# Interface mutations in a nanobody against a cytochrome c domain-containing protein

Target, a cytochrome c domain-containing protein from Alphaproteobacteria: MFLSIIILPQVIKADDLFDLGKKIFLEKGNCTTCHTLNDANSYGNVGPNLDEIKPDIARILLAVTNGIGVMPSYEGELSKSEIIAVATYVAQITN

Starting nanobody (residues numbered sequentially along the chain): QVQLVESGGGLVQSGDSLRLSCTASGRIFDLLSIGWYRQAPGKRRELVADIILQTAKIYADSVKGRFTISRDNTKDTVYLQMNSLKPEDTAVYYCNALTEENLPEYWGKGTQVTVSS

Structure prediction before any mutation:
């Protein structure tokens, strides 16, 4: 038992990020109005169908942070952790 | 608590290179993210380059191929190598770090980069 306690710097909480990301997608991010994503029961068609394009996490982070086209920037609207969370959720559920 | 100290900004000509440094008061390996934003006068602050989840490197489309983010864990320092600078790269560049998803982000004071034609 003595060696079972490893004081690691915060083990990245992937499940926490996924759960927070889904919540942001449905609520604070209001992503359902524009995007299709079946896991979220989202059928918006103003933006891309996320199940089809299967964006990687880097692409999602960039789009949410800086905006692209008609998609607004969420910098200043969502915290950095919320943006990472929603990007994590979308990337995980589509890839 | 993280303190971020930036250096390397300055006035240069179009086509020149600069290297920005950001030294963190703590191990950068432990950060959820560390990277660079910039804000030009009258513009919204935008993400320029970032290292997230310890592995992924992200670049804004406007800088891809010209800018490179890297880190040196032995110095707790992240670098932004900026090549082929353009006047539109003129901005205050800010280092940003996030330690955990539920904690606030940490910002440096910013360093001015000015690119004249």
């Amino acid at each position: 038992m003595f060696l079972s306690i490893i004081i690691l710097p915060q083990v990245i909480k992937a499940d926490d990020l996924f759960d927070l990301g889904k919540k942001i997608f449905l609520e604070k991010g209001n992503c359902t109005t524009c995007h299709t994503l079946n896991d979220a029961n989202s059928y918006g068609n103003v933006g891309p169908n996320l199940d089809e394009i299967k964006p990687d996490i880097a692409r999602i982070l960039l789009a949410v942070t800086n905006g692209i086209g008609v998609m607004p920037s969420y910098e200043g609207e969502l915290s950095k952790s919320e943006i990472i969370a929603v990007a994590t959720y979308v990337a995980q559920i589509t890839n | 608590q993280v303190q971020l100290v930036e250096s390397g900004g300055g006035l240069v000509q179009s086509g020149d290179s600069l290297r920005l440094s950001c030294t963190a008061s703590g191990r950068i390996f432990d950060l959820l993210s560390i990277g660079w934003y910039r804000q030009a006068p009258g513009k919204r602050r935008e993400l320029v380059a970032d290292i997230i989840l310890q592995t992924a490197k992200i670049y804004a489309d406007s800088v891809k191929g010209r800018f490179t983010i890297s880190r040196d864990n032995t110095k707790d320092t992240v670098y932004l190598q900026m090549n082929s600078l353009k006047p539109e790269d003129t901005a205050v560049y800010y280092c940003n770090a996030l330690t955990e998803e539920n904690l606030p982000e940490y910002w440096g004071k910013g360093t001015q980069v000015t690119v004249s034609s």

All structures and effects described here are computed from models of the binding interface, not measured.

## 1. Leu32Phe

Each mutant is compared with the template, the best design so far, which is initially the starting nanobody. Leu32Phe enlarges a CDR1 residue that packs against the target's helical Ile84. The mutation is predicted to be neutral and is not kept. Phenylalanine meets the same isoleucine, so its extra bulk apparently adds little.

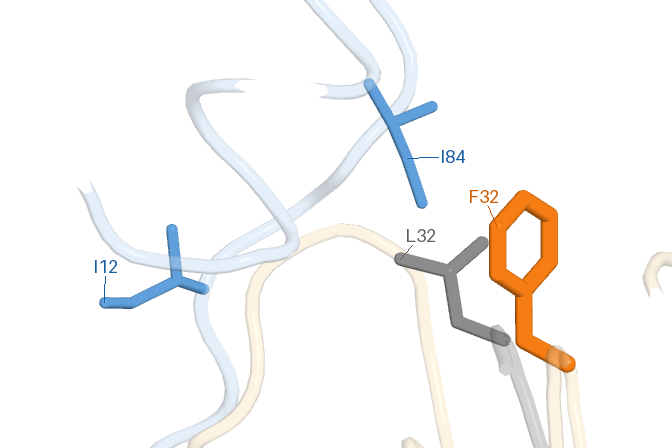
Leu32Phe near target Ile12 and Ile84, with the old side chain in gray, the new one in orange and target residues in blue. Each close-up shows one of several predicted models, with close polar atoms joined by dashes; some don't hold up in repeat predictions, and the text doesn't count them.

## 2. Asn96Leu

Asn96, at the base of CDR3, only grazes target Lys80. Replacing it with leucine is predicted to diminish binding, and the template stands. The mutant has no reliable modelled pose, so its contacts cannot be read. One possibility is that the lysine's charged tip needs a polar neighbor.

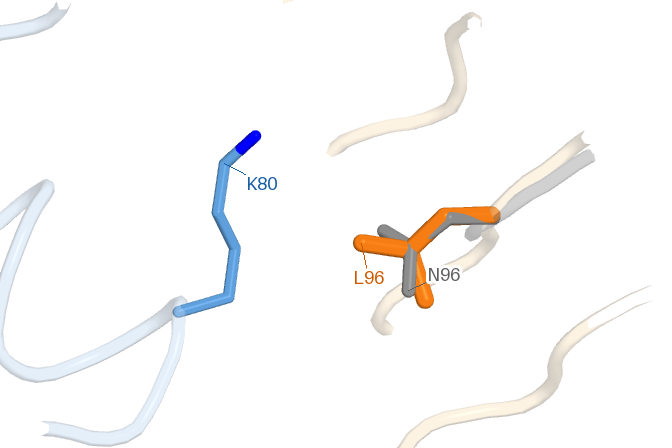
Asn96Leu beside target Lys80.

## 3. Ile52Val and Lys57Leu

Both mutations lie in CDR2, where Ile52 rests on target Leu61 and Lys57 has no stable partner. Predicted binding is essentially unchanged, and neither is retained. Val52 contacts target Leu61 and Ile84, while Leu57 brushes Ala58. Elsewhere, binder Asp61 loses its salt bridge to target Arg59, and binder Glu105 its hydrogen bond to the Lys80 backbone. These gains and losses may cancel.

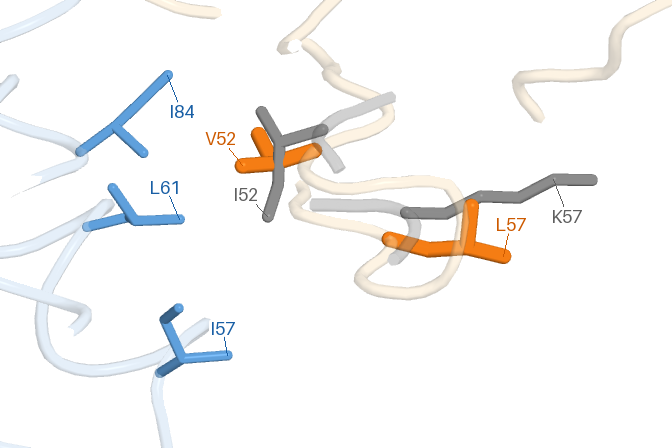
Ile52Val and Lys57Leu with target Ile57, Leu61 and Ile84.

## 4. Ile52Phe

Here the binder's Ile52, which packs against target Leu61, becomes aromatic. The mutation is predicted to be harmless but brings no advantage, so isoleucine stays. Phe52 reaches target Ile84 as well as Leu61, while binder Leu98 loses its packing on Lys80 and Ser81. This hydrophobic patch seems to accept side chains of different sizes.

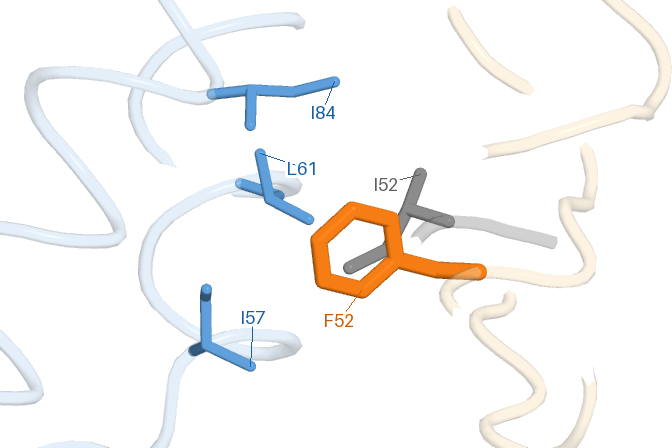
Ile52Phe with target Ile57, Leu61 and Ile84.

## 5. Ala56Ile and Leu98Val

Ala56 in CDR2 makes no consistent contact, and Leu98 in CDR3 lies against target Lys80 and Ser81. Together the mutations are predicted to boost binding, and this mutant becomes the template.

Ile56 packs on the target's helical Ile57, which binder Ile52 now also touches. Val98 keeps the leucine's partners, although binder Ser33 loses its hydrogen bond to Lys80. Covering the nonpolar Ile57 is a plausible source of the gain, but the effects of the two mutations cannot be separated.

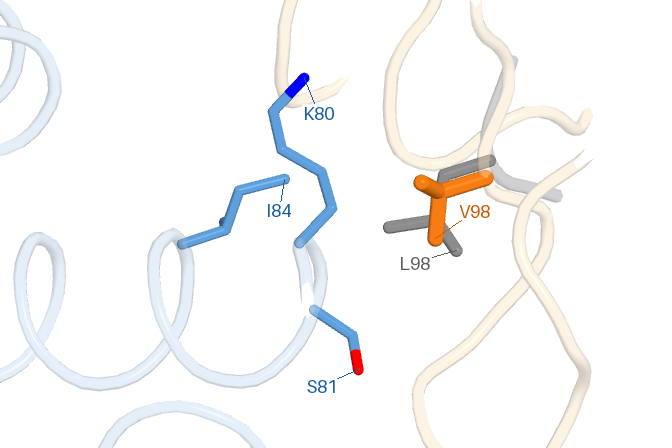
Leu98Val with target Lys80, Ser81 and Ile84.

## 6. Leu32Tyr and Ile58Met

In the template, Leu32 contacts target Ile84, and Ile58 in CDR2 sits on the helical residues Ala58, Leu61 and Leu62. The pair of mutations is predicted to be harmful and is discarded.

Tyr32 keeps Ile84, adds target Leu17 and forms a hydrogen bond with Thr88, while Met58 retains the isoleucine's partners. Binder Asn96 gains a hydrogen bond to Lys80 and Val98 reaches Ile84, but Ile52 leaves target Ile57. The added contacts evidently do not ensure a better interface, and this mutant alone cannot show which mutation is responsible.

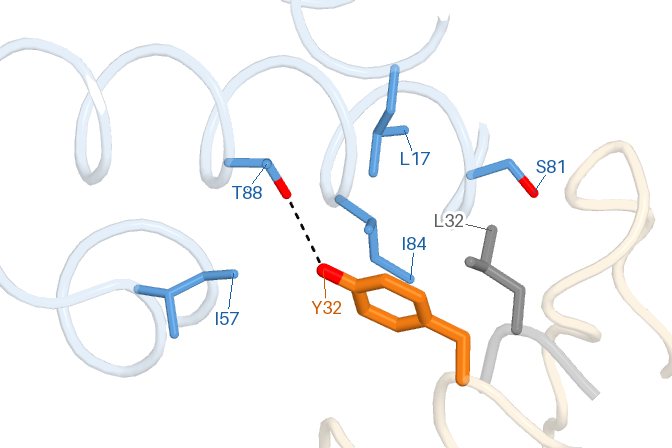
Leu32Tyr with target Leu17, Ile57, Ser81, Ile84 and Thr88.

## 7. Ile58Met

This mutant changes only Ile58, the binder residue on target Ala58, Leu61 and Leu62. Methionine is predicted to diminish binding and is not adopted. It touches the same residues, while binder Leu47 gains packing on Leu61 and Asn96 a hydrogen bond to Lys80, so the contacts do not explain the decline. A long, flexible chain may fit this helix surface less well than a compact, branched one. Ile58Met could therefore account for the result of mutant 6, leaving the effect of Tyr32 unresolved.

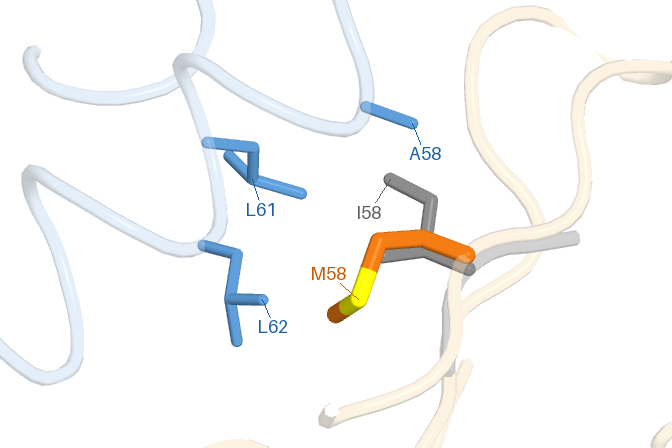
Ile58Met against target Ala58, Leu61 and Leu62.

## 8. Glu101Ser

Glu101 in CDR3 packs against target Leu20 in the current template. Shortening it to serine has no appreciable effect on predicted binding, and glutamate remains. Ser101 instead makes a hydrogen bond involving backbone with target Ser81. The negative charge appears dispensable here.

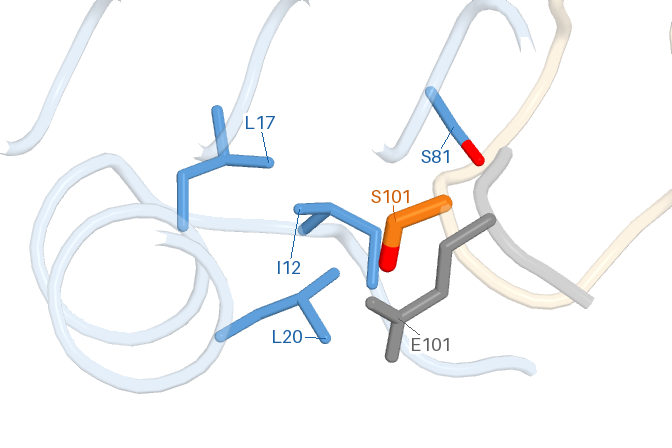
Glu101Ser with target Ile12, Leu17, Leu20 and Ser81.

## 9. Glu100Leu

The neighboring CDR3 residue, Glu100, makes only marginal contact with target Ser81. Leucine at this position is predicted to be helpful and is carried forward. Leu100 lightly touches Gln10 and Ile12 in a loop near the target's N-terminus, and binder Leu103 now packs on Ser81. Because the new side chain makes so little contact itself, the benefit may be indirect: removing the charge could let CDR3 settle beside this largely nonpolar loop.

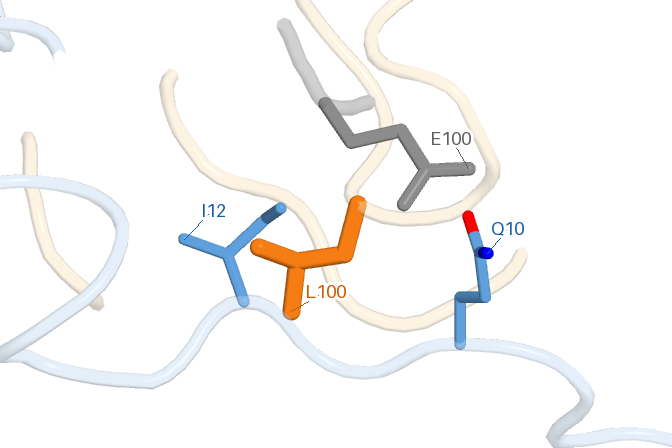
Glu100Leu near target Gln10 and Ile12, with the old binder superimposed on the new pose.

## 10. Ile58Val

Ile58Val removes one carbon from the binder side chain resting on target Ala58, Leu61 and Leu62. The mutation is predicted to boost binding, giving a new template. Valine keeps all these partners, and a hydrogen bond appears between the backbones of binder Leu100 and target Ile12. Valine, isoleucine and methionine thus rank in order of increasing length, which suggests that a short side chain lets the nanobody seat better against the helix.

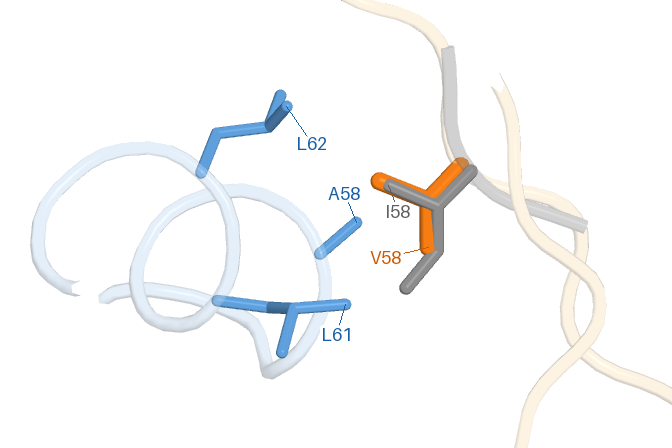
Ile58Val against target Ala58, Leu61 and Leu62.

## 11. Glu101Ala

Binder Glu101, which now lies against Pro9 in the target loop, is cut back to alanine. The change is predicted to be neutral, and the template is unaltered. Ala101 leaves Pro9 and only skims Gln10. Together with the serine mutant, this suggests that the side chain at position 101 contributes little.

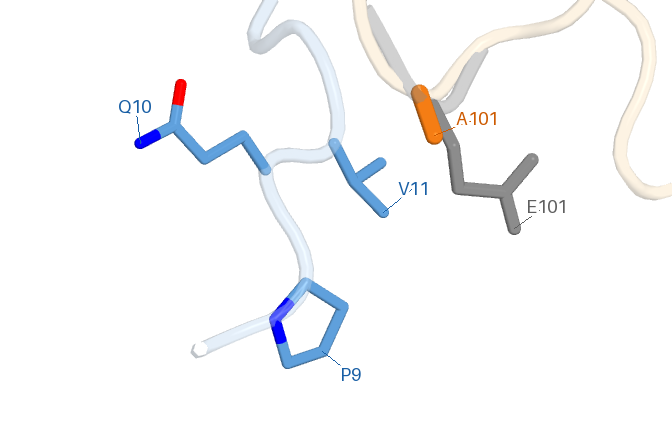
Glu101Ala with target Pro9, Gln10 and Val11.

## 12. Leu53Phe

Leu53 in CDR2 sits at the edge of contact with target Leu17, Ile57, Ile84 and Thr88. Phenylalanine leaves predicted binding about where it was and is not kept. The ring packs properly on Leu17, Ile57 and Ile84. However, binder Leu32 comes away from Ser81, Ile52 comes away from Ile84, and Leu100 loses its backbone hydrogen bond to Ile12. Better local packing seems to be paid for elsewhere.

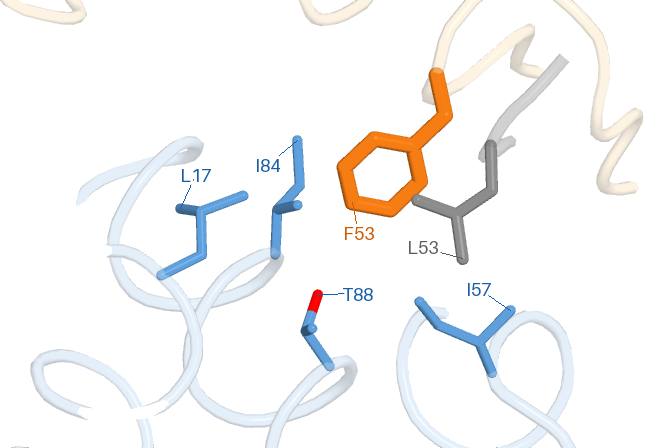
Leu53Phe with target Leu17, Ile57, Ile84 and Thr88.

## 13. Asn102Thr

The backbone of Asn102 in CDR3 is hydrogen-bonded to the backbone of target Gln10. Threonine is predicted to be harmful, so asparagine stays. Thr102 loses that bond and scarcely reaches Gln10, and binder Leu103 no longer packs on Ile12 or Ser81. Asparagine can adopt backbone angles that β-branched threonine disfavors, so the mutation may reshape this part of CDR3.

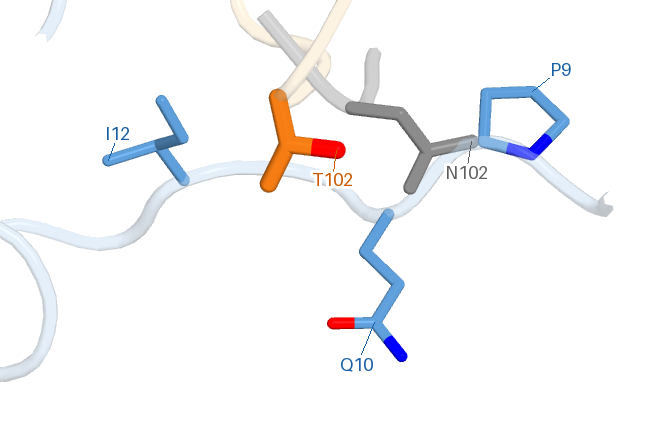
Asn102Thr with target Pro9, Gln10 and Ile12.

## 14. Asp50Tyr and Ile56Ala

In CDR2, Asp50 forms a salt bridge with target Lys80, and Ile56 packs on target Ile57. This double mutant is predicted to diminish binding sharply and is rejected. No dependable pose emerges for it. Tyrosine removes the lysine's charge partner and adds bulk, while alanine is probably too short to cover Ile57. The starting nanobody adopts a pose with Ala56, which makes Asp50Tyr the likelier cause, although it is not tested alone.

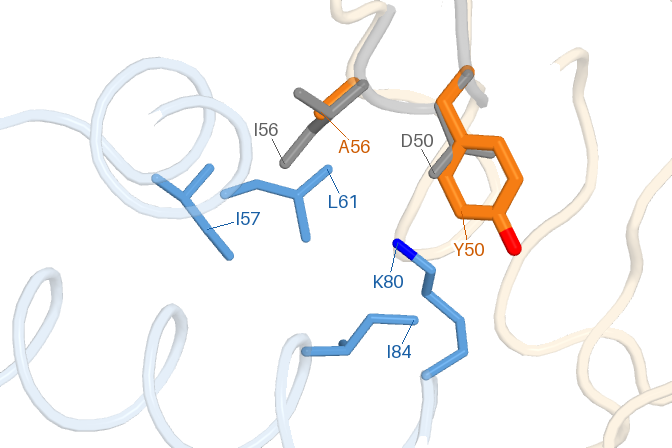
Asp50Tyr and Ile56Ala with target Ile57, Leu61, Lys80 and Ile84.

## 15. Leu103Ile

Leu103 in CDR3 packs against both Ile12 in the target loop and Ser81 in a target helix. Its isomer isoleucine is predicted to be harmful, and the template keeps leucine. Ile103 has no persistent target contact, and new packing between binder Leu53 and target Ile84 does not make up the difference. Shape probably matters here, since isoleucine branches closer to the backbone and may not reach the same surface.

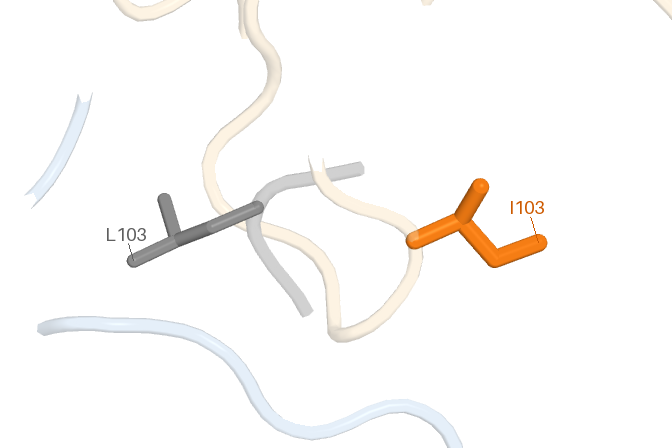
Leu103Ile, with the old binder superimposed on the new pose and no target residue near enough to be drawn.

## 16. Leu100Tyr and Leu103Thr

Binder Leu100 pairs with target Ile12 through a backbone hydrogen bond, and Leu103 packs on Ile12 and Ser81. Mutating both is predicted to diminish binding, and neither change is carried forward. Tyr100 preserves the backbone bond, whereas Thr103, like isoleucine before it, loses steady contact with the target. The pattern points to β-branching at position 103, but a contribution from the tyrosine cannot be excluded.

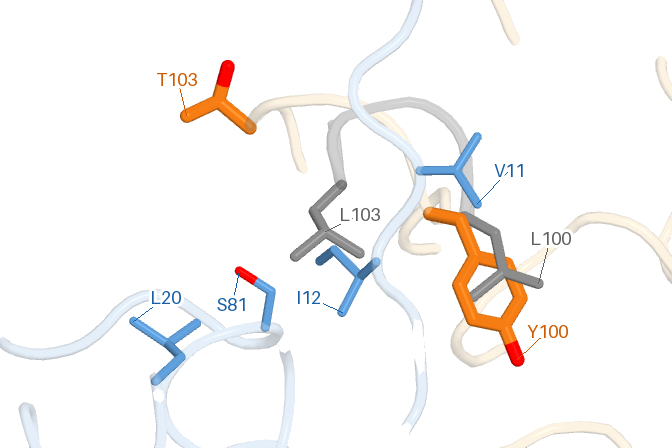
Leu100Tyr and Leu103Thr with target Val11, Ile12, Leu20 and Ser81.

## 17. Tyr59Phe and Leu100Pro

Tyr59 in CDR2 just brushes target Leu62, while Leu100 makes its backbone hydrogen bond to Ile12. The combination is predicted to be harmful and is not adopted. Phe59 has the same faint contact as tyrosine. Pro100 packs on target Val11 and Ile12 but loses the hydrogen bond. Proline lacks an amide hydrogen and constrains the backbone, making it the more likely cause, though the two mutations are not separated.

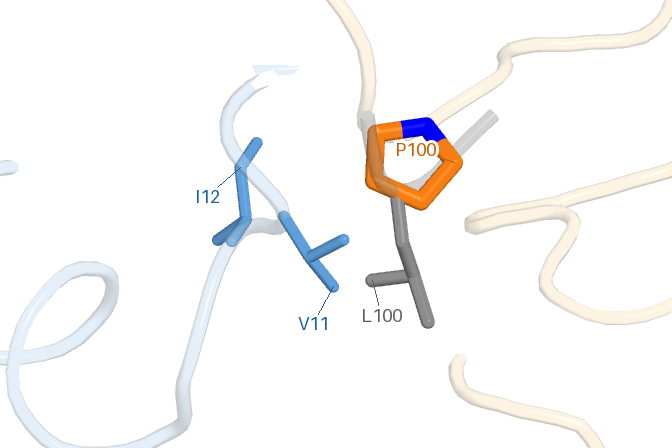
Leu100Pro with target Val11 and Ile12.

## Final design and requirements of the target

The best design overall is mutant 10, which carries Ala56Ile, Ile58Val, Leu98Val and Glu100Leu. It is predicted to bind far better than the starting nanobody, and its interface is modelled with confidence.

Final sequence: QVQLVESGGGLVQSGDSLRLSCTASGRIFDLLSIGWYRQAPGKRRELVADIILQTIKVYADSVKGRFTISRDNTKDTVYLQMNSLKPEDTAVYYCNAVTLENLPEYWGKGTQVTVSS

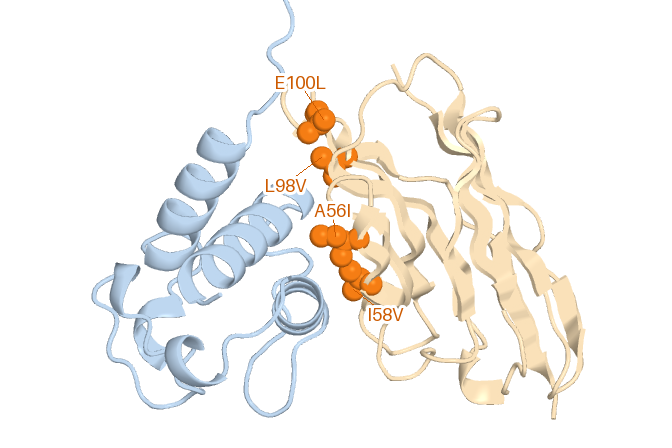
The final complex, with the target in pale blue, the binder in pale orange and side chains that differ from the start as orange spheres.

On the target's helical patch of Ile57, Ala58, Leu61, Leu62 and Ile84, the predictions favor hydrophobic binder residues at positions 32, 52, 56 and 58. Position 58 does best with short, branched valine. Isoleucine at 56 is favored together with valine at 98, which packs on target Lys80. Phenylalanine at 32, 52 or 53 is tolerated without benefit.

Around target Lys80, the models favor keeping polar partners: Asp50 for the salt bridge, Tyr37 and Glu105 for hydrogen bonds, and Asn96 nearby. The framework adds contacts that no mutant tests directly, with Arg45 pairing with target Glu75, Arg44 resting on Ser73, and Leu47 meeting Leu61, Thr65 and Asn66.

Along the target loop from Pro9 to Ile12, the predictions favor a CDR3 that pairs backbone to backbone through Leu100 and Asn102 and packs through Leu103, while position 101 is permissive. They disfavor methionine at 58, leucine at 96, glutamate at 100, threonine at 102 and isoleucine at 103. Tyrosine at 50, proline at 100 and threonine at 103 also appear best avoided, though that evidence comes only from double mutants.